# Mutating a minibinder against an iron-only hydrogenase system regulator

The target is an iron-only hydrogenase system regulator from an Actinomycetota bacterium, possibly just one domain of it. Its binding site lies mostly on β-strands, with hydrophobic side chains bordered by polar, largely acidic ones.

Target sequence: MTSKSHLTARALVLASGPDNPAAAEVVSKTLSQFVYELIELQRIDLGGRTIIALLIAHDPAHFEAIRLDLEKMGPETNLDIAILEIED

Starting minibinder, 91 residues: SKYNKLVITITLKDENGKEEEVTETIDLDDPPKEIMEAIKSLLKRKKEKAEENGFGPDAEIKVEAENDTDDEDVKKFVELLTRYLKEYLNQ

All structures and binding changes here are computed predictions, not experimental observations. Each candidate is built on, and compared with, the best design so far, called the parent. Residues belong to the binder unless marked as the target's.

## Candidate 1

Would a candidate with histidine in place of Lys76 and asparagine in place of Gln91 bind the target more or less tightly than the parent?

Neither; predicted binding is about the same. On helix 2, His76 rests against target Gln42 as lysine does. The shorter Asn91 still touches target Ile86 but loses a hydrogen bond to the backbone of target Glu87. The starting design remains the parent.

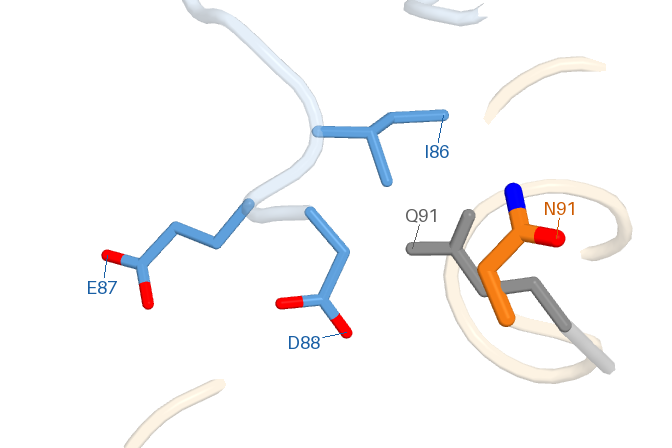
Asparagine (orange) in place of Gln91 (gray), with target Ile86, Glu87 and Asp88 in blue. Only one of the repeated predictions is pictured each time, with dashes for its possible hydrogen bonds; the discussion ignores those that don't recur across predictions.

## Candidate 2

Could methionine in place of both Asp29 and Lys40, leucine in place of Tyr84 and threonine in place of Glu87 cost the binder some grip?

No, the predicted grip stays much as before. On helix 2, Leu84 covers less surface and loses tyrosine's hydrogen bond to the target backbone, while Thr87 gives up a salt bridge to target Arg10. Loop residue Met29 gains contact with target Leu46 and Arg49, which may compensate.

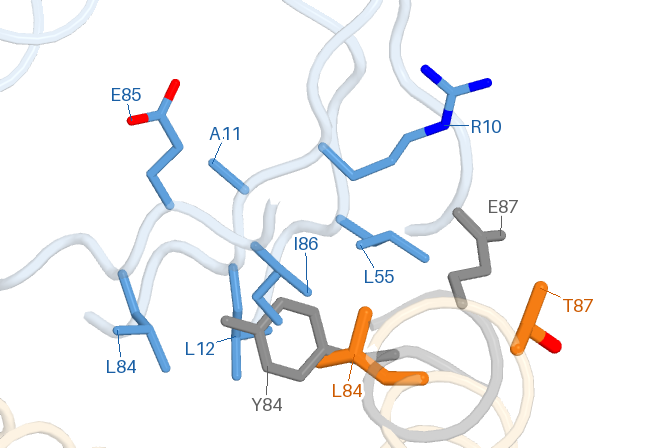
Leucine in place of Tyr84 and threonine in place of Glu87, with target Arg10, Leu12, Leu84 and Ile86.

## Candidate 3

With histidine in place of Met36, glutamate in place of Lys62, asparagine in place of Asp73 and valine in place of Leu80, does binding go down?

Yes, predicted binding falls sharply. From helix 1, Met36 spreads over target Leu12 to Leu14 and Ala82 to Leu84. His36 reaches only target Leu84, and the binder shifts. A polar ring probably suits this hydrophobic patch poorly, though the other mutations may contribute.

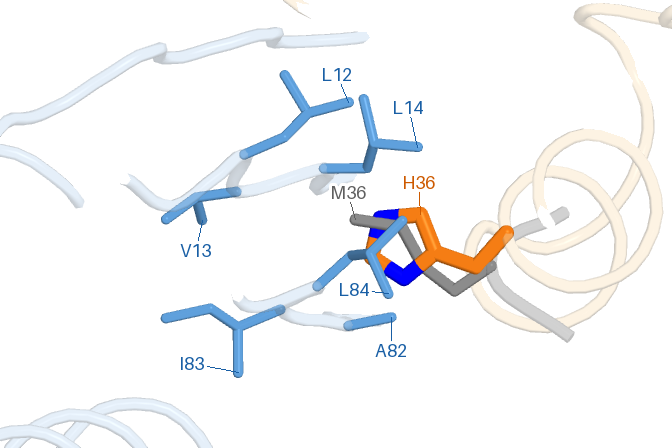
Histidine in place of Met36, with target Leu12, Leu14, Ala82 and Leu84.

## Candidate 4

Suppose the binder has glutamine in place of Asp30, leucine in place of Ile35, and phenylalanine in place of both Met36 and Asp73. Is it a poorer binder?

Yes, it is predicted to be far poorer. In the parent, Ile35 and Met36 both lie against target Leu14, and new shapes could upset that fit. The candidate cannot be placed reliably on the target, so its contacts are unknown.

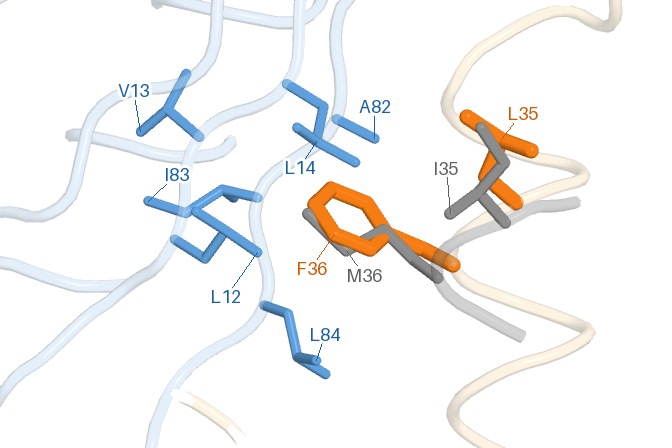
Phenylalanine in place of Met36 and leucine in place of Ile35, with target Leu12, Leu14 and Leu84.

## Candidate 5

Would a candidate carrying serine in place of Pro32, leucine in place of Met36, asparagine in place of Lys76 and isoleucine in place of Tyr84 bind better or worse than the parent?

Far worse, by prediction. Pro32, Met36 and Tyr84 make the parent's broadest contacts, and replacing them together may remove too much support. No dependable bound arrangement emerges to show which loss matters most.

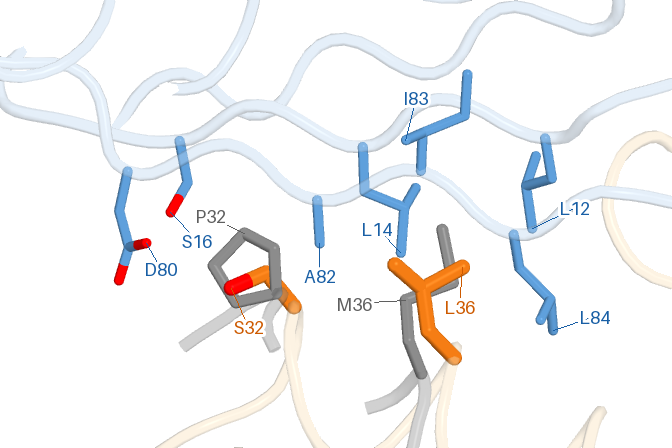
Serine in place of Pro32 and leucine in place of Met36, overlaid on the parent's pose, with target Leu14, Asp80 and Leu84.

## Candidate 6

Could leucine in place of Lys40 and methionine in place of Leu80 loosen the binder's hold?

No, the modelled hold is about the same. Leu40 keeps helix 1 in touch with target Leu84. On helix 2, flexible Met80 retains target Glu40, Gln42 and Ala53 and extends to target Leu54 and Leu55. Arg83 loses that last contact, so the exchange may be even.

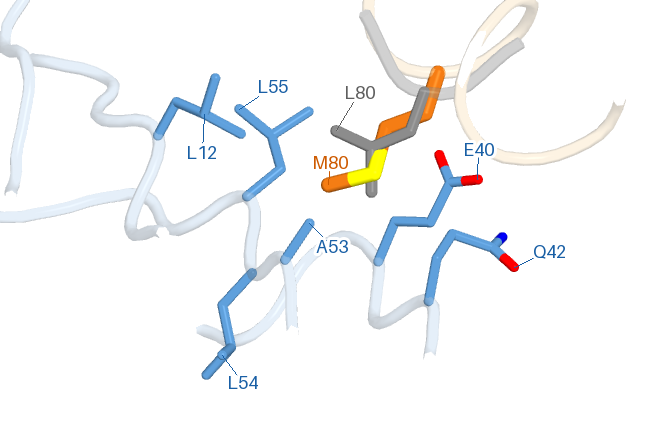
Methionine in place of Leu80, with target Glu40, Gln42, Ala53 and Leu55.

## Candidate 7

Does binding drop with arginine in place of Pro32, valine in place of Ile35, tryptophan in place of Asp73 and tyrosine in place of Val74?

Yes, the predicted drop is large. In helix 1, compact Pro32 nestles against target Leu14 to Ser16 and Asp80 to Ala82. A long, charged arginine may not fit there, but with several mutations and no trustworthy docked structure, the cause stays open.

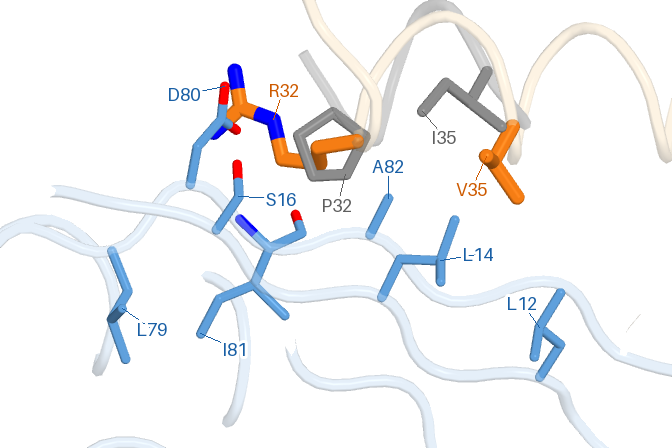
Arginine in place of Pro32 and valine in place of Ile35, overlaid on the parent's pose, with target Leu14, Ser16 and Asp80.

## Candidate 8

Suppose there is isoleucine in place of Leu28, phenylalanine in place of both Asp73 and Leu80, and valine in place of Leu81. Does binding suffer?

Yes, computed binding suffers greatly. Ile28 loses the loop's contact with target Leu46. Phe80 touches more of the target than leucine does, but its neighbours Phe77, Arg83 and Tyr84 lose target Ala53, Leu55 and Ala11, respectively. The rigid ring may be crowding them aside.

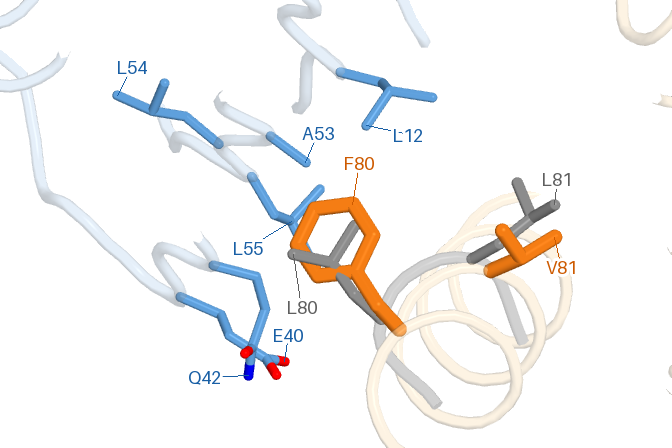
Phenylalanine in place of Leu80 and valine in place of Leu81, with target Leu12, Ala53 and Leu55.

## Candidate 9

Would a candidate with histidine in place of Asp73 and leucine in place of Phe77 bind better or worse than the parent?

Neither; the prediction is roughly level. On helix 2, the smaller Leu77 keeps target Ile44 but loses target Leu14 and Ala53. His73 removes a negative charge near target Asp45 and hydrogen-bonds to the backbone of target Arg43, perhaps offsetting that loss.

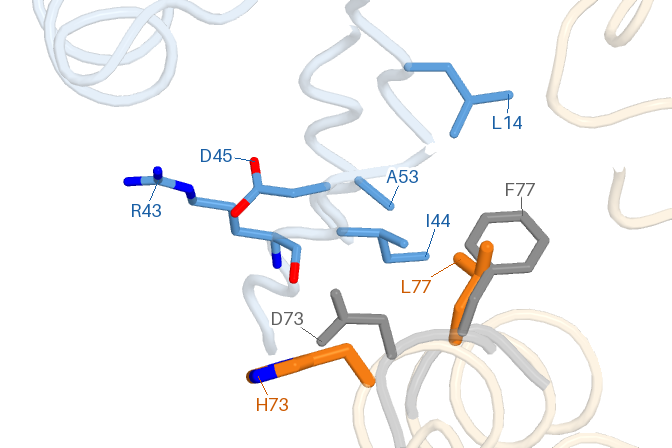
Leucine in place of Phe77 and histidine in place of Asp73, with target Leu14, Arg43, Ile44 and Asp45.

## Candidate 10

Could phenylalanine in place of Leu28, tyrosine in place of Leu81, lysine in place of Arg83 and asparagine in place of Tyr88 weaken the grip?

Yes, the predicted grip is far weaker. Yet Phe28 still meets target Leu46, Lys83 keeps the salt bridge to target Glu40, and Asn88 stays on target Ile86. Pro32 loses target Ser16, and Phe77 trades target Leu14 for target Ile51, but these modest changes hardly explain so large a decline.

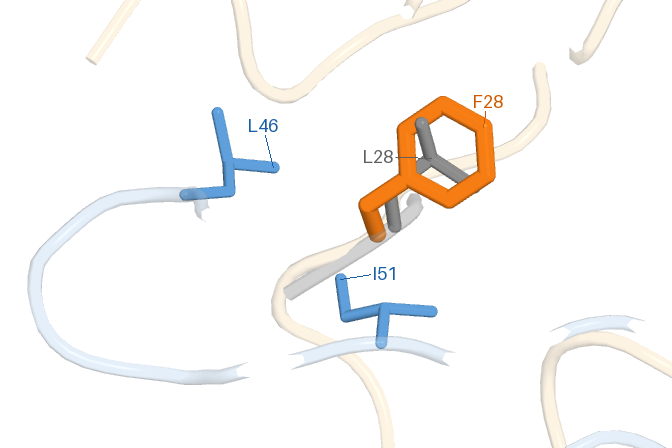
Phenylalanine in place of Leu28, with target Leu46 and Ile51.

## Candidate 11

With arginine in place of Pro32 and asparagine in place of Gln91, does binding decline?

Yes, steeply in the prediction, and the binder finds no convincing position on the target. Since Asn91 is tolerated in candidate 1, Arg32 is the likely cause. Proline's small, rigid ring seems to suit the surface around target Leu14 and Ala82 much better.

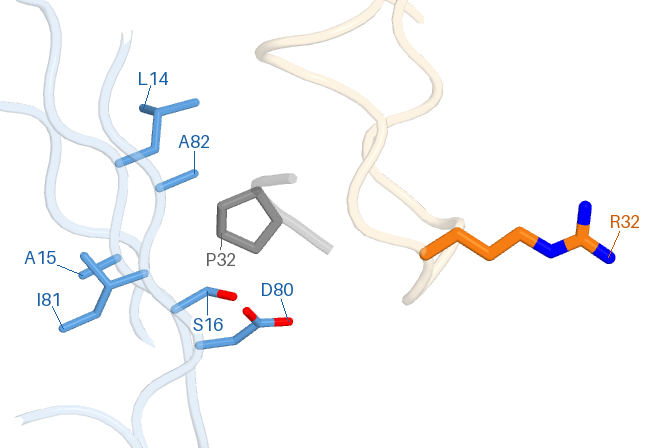
Arginine in place of Pro32, overlaid on the parent's pose, with target Leu14, Asp80 and Ala82.

## Candidate 12

Suppose the binder carries asparagine in place of Pro32 and leucine in place of Lys76. Does it become a poorer binder?

Yes, it is expected to be poorer. Polar Asn32 holds none of proline's contacts, and Leu76 meets target Ile44 instead of target Gln42. The binder shifts, with Ile35 leaving target Leu14 and Met36 leaving target Leu12 and Ile83. Proline may help seat its helix 1 neighbours.

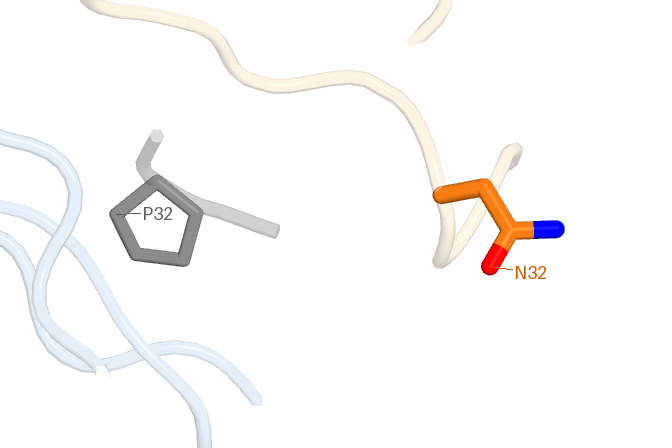
Asparagine in place of Pro32, with the parent overlaid on the candidate's pose.

## Candidate 13

Would alanine in place of Pro31, glutamate in place of both Asp73 and Gln91, and aspartate in place of Glu87 improve or worsen binding?

Neither; computed binding is about unchanged. Glu73 hydrogen-bonds to the backbone of target Asp45, though their like charges remain close. The shorter Asp87 loses the salt bridge to target Arg10, and Glu91 only grazes the target's tail. As in candidate 2, that bridge looks dispensable.

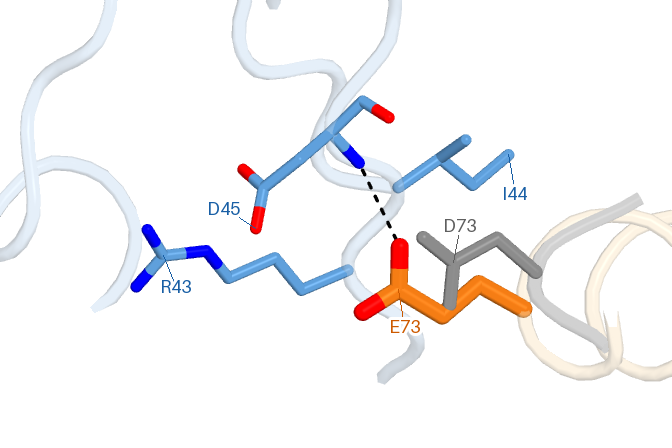
Glutamate in place of Asp73, with target Arg43, Ile44 and Asp45.

## Candidate 14

Could tryptophan in place of Pro32, methionine in place of Leu81, histidine in place of Arg83 and threonine in place of Gln91 cost some grip?

Yes, the modelled grip loosens. Trp32 hydrogen-bonds to target Ser16 and Asp80 but loses target Ile81 and Ala82. The binder shifts, parting Leu28 from target Leu46 and Ile35 from target Leu14, possibly because of tryptophan's bulk. His83 also reduces the salt bridge with target Glu40 to a hydrogen bond.

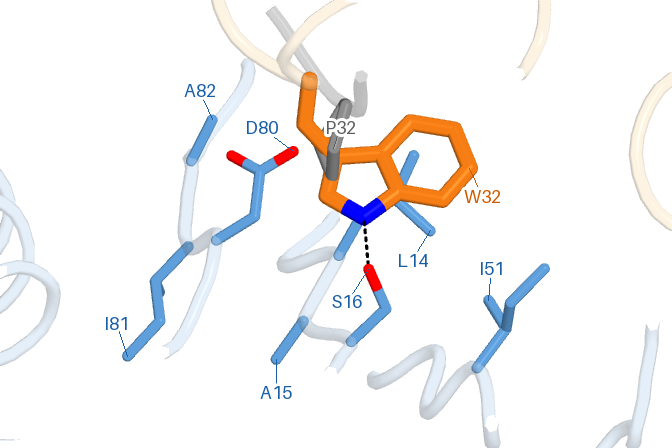
Tryptophan in place of Pro32, with target Leu14, Ser16, Ile51 and Asp80.

## Candidate 15

Does binding go down with arginine in place of Asp71 and asparagine in place of Gln91?

No, predicted binding goes up, and this candidate becomes the parent. Loop residue Asp71 has no lasting contact, whereas the longer Arg71 hydrogen-bonds to the backbone of target Asp45. Its positive charge may also suit that acidic neighbour. Asn91 keeps target Ile86 and loses its hydrogen bond, as in candidate 1, so arginine is the likelier source of the gain.

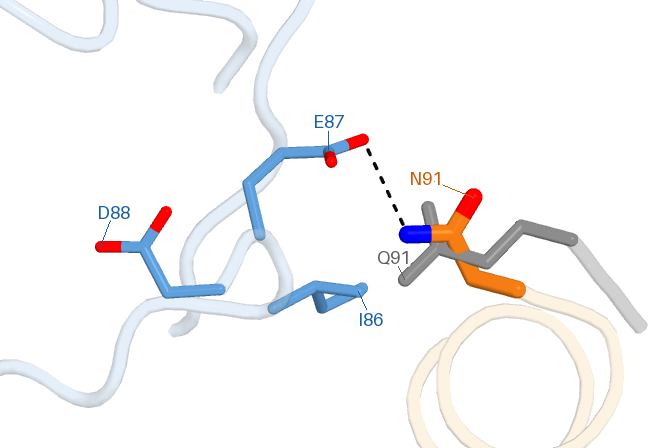
Asparagine in place of Gln91, with target Ile86, Glu87 and Asp88.

## Candidate 16

Suppose the new parent takes glutamine in place of Asp30, threonine in place of Ile39, tyrosine in place of Arg71 and methionine in place of Leu80. Is binding poorer?

Yes, far poorer by prediction. Tyr71 loses the hydrogen bond to target Asp45, and on helix 1 both Thr39 and Lys40 come away from target Leu84. Met80 makes the same contacts as in candidate 6, where it is tolerated, so these losses are more plausible causes.

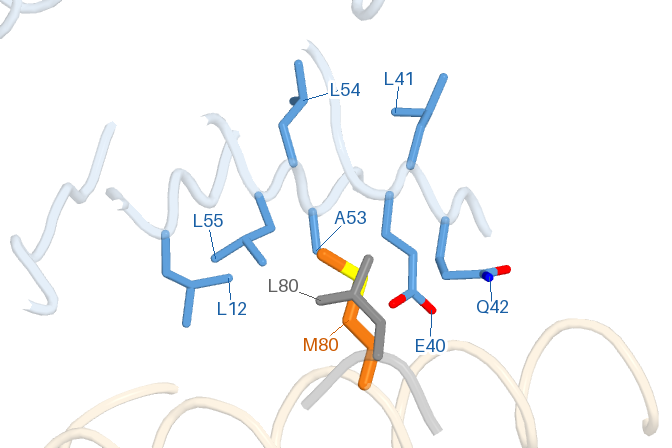
Methionine in place of Leu80, with target Glu40, Leu41, Gln42 and Leu55.

## Candidate 17

Would a candidate with arginine in place of Lys40 and methionine in place of Glu87 hold the target more or less firmly than the parent?

Neither; expected binding is close to the parent's. Arg40 only brushes target Leu84. Met87 exchanges the salt bridge for nonpolar contact with target Arg10 and Leu55, possibly a fair trade. The parent is kept.

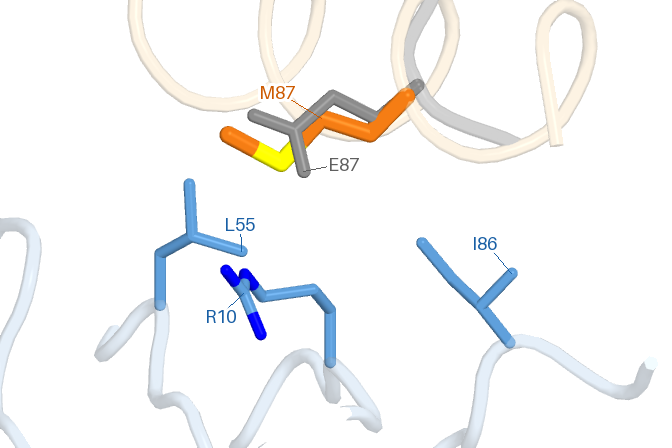
Methionine in place of Glu87, with target Arg10, Leu55 and Ile86.

## Candidate 18

Could glutamate in place of Asp29, lysine in place of Glu52, phenylalanine in place of Asn53 and methionine in place of Glu87 loosen the grip?

No, the predicted grip tightens, and this candidate becomes the parent. Met87 leaves target Arg10 for the hydrophobic target Leu55. Glu29 merely skims target Leu46, while Lys52 and Phe53 on helix 1 make no persistent target contact. Since candidate 17 also has Met87 without benefit, the contacts do not explain the gain.

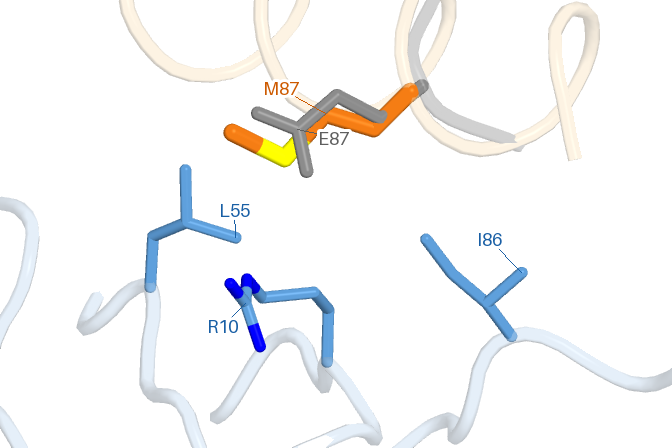
Methionine in place of Glu87, with target Arg10, Leu55 and Ile86.

## Candidate 19

With isoleucine in place of Glu29, leucine in place of Met36, alanine in place of Lys40 and glutamine in place of Leu80, does binding fall?

Yes, predicted binding falls a long way. The binder docks differently: Leu36 lies by target Gln42 and Ala53, where helix 2 normally sits, and Gln80 moves to target Ile81 and Ala82. Altering hydrophobic contacts on both helices may remove the preference for the parent's orientation.

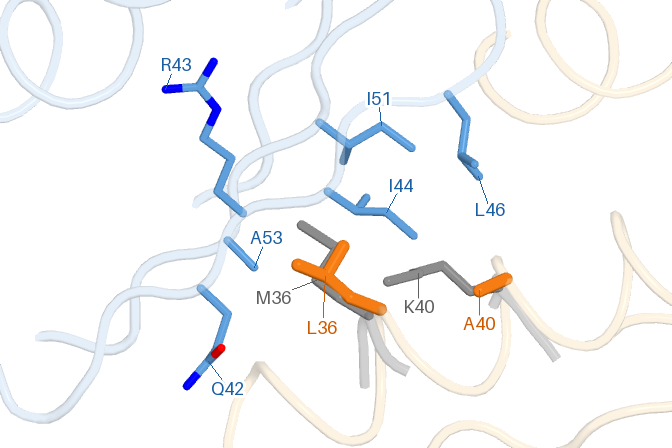
Leucine in place of Met36 and alanine in place of Lys40, with the parent overlaid on the candidate's pose beside target Gln42, Ile44 and Ala53.

## What does this target want from a binder?

Candidate 18 is the best design, predicted to bind far better than the start, with a confidently modelled interface. It inherits Arg71 and Asn91 from candidate 15 and adds Glu29, Lys52, Phe53 and Met87.

Final sequence: SKYNKLVITITLKDENGKEEEVTETIDLEDPPKEIMEAIKSLLKRKKEKAEKFGFGPDAEIKVEAENDTDREDVKKFVELLTRYLKMYLNN

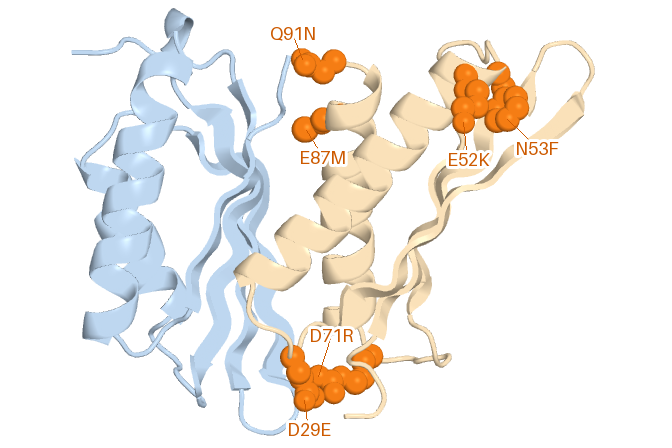
The final complex, with the target pale blue, the binder pale orange and side chains that differ from the start as orange spheres.

The predictions favor two helices laying hydrophobic side chains across the target's strands. On helix 1, they favor compact Pro32 and flexible Met36 over target Leu14 and Ala82, supported by aliphatic Ile35 and Ile39. On helix 2, Phe77, Leu80 and Tyr84 cover target Ile44, Ala53 and Leu55. This side is more forgiving, accepting leucine at 77 or 84 and methionine at 80 in the combinations tried.

At the rim, the favored design has Leu28 on target Leu46 and arginines at 71 and 83, facing target Asp45 and Glu40. Binder positions 40, 87 and 91 tolerate several side chains.

The predictions argue against replacing Pro32 or Met36: every candidate that does so fares worse, though always alongside other mutations. They also suggest avoiding an aromatic, smaller or polar residue at 80, and any added bulk that gains contacts by displacing its neighbours.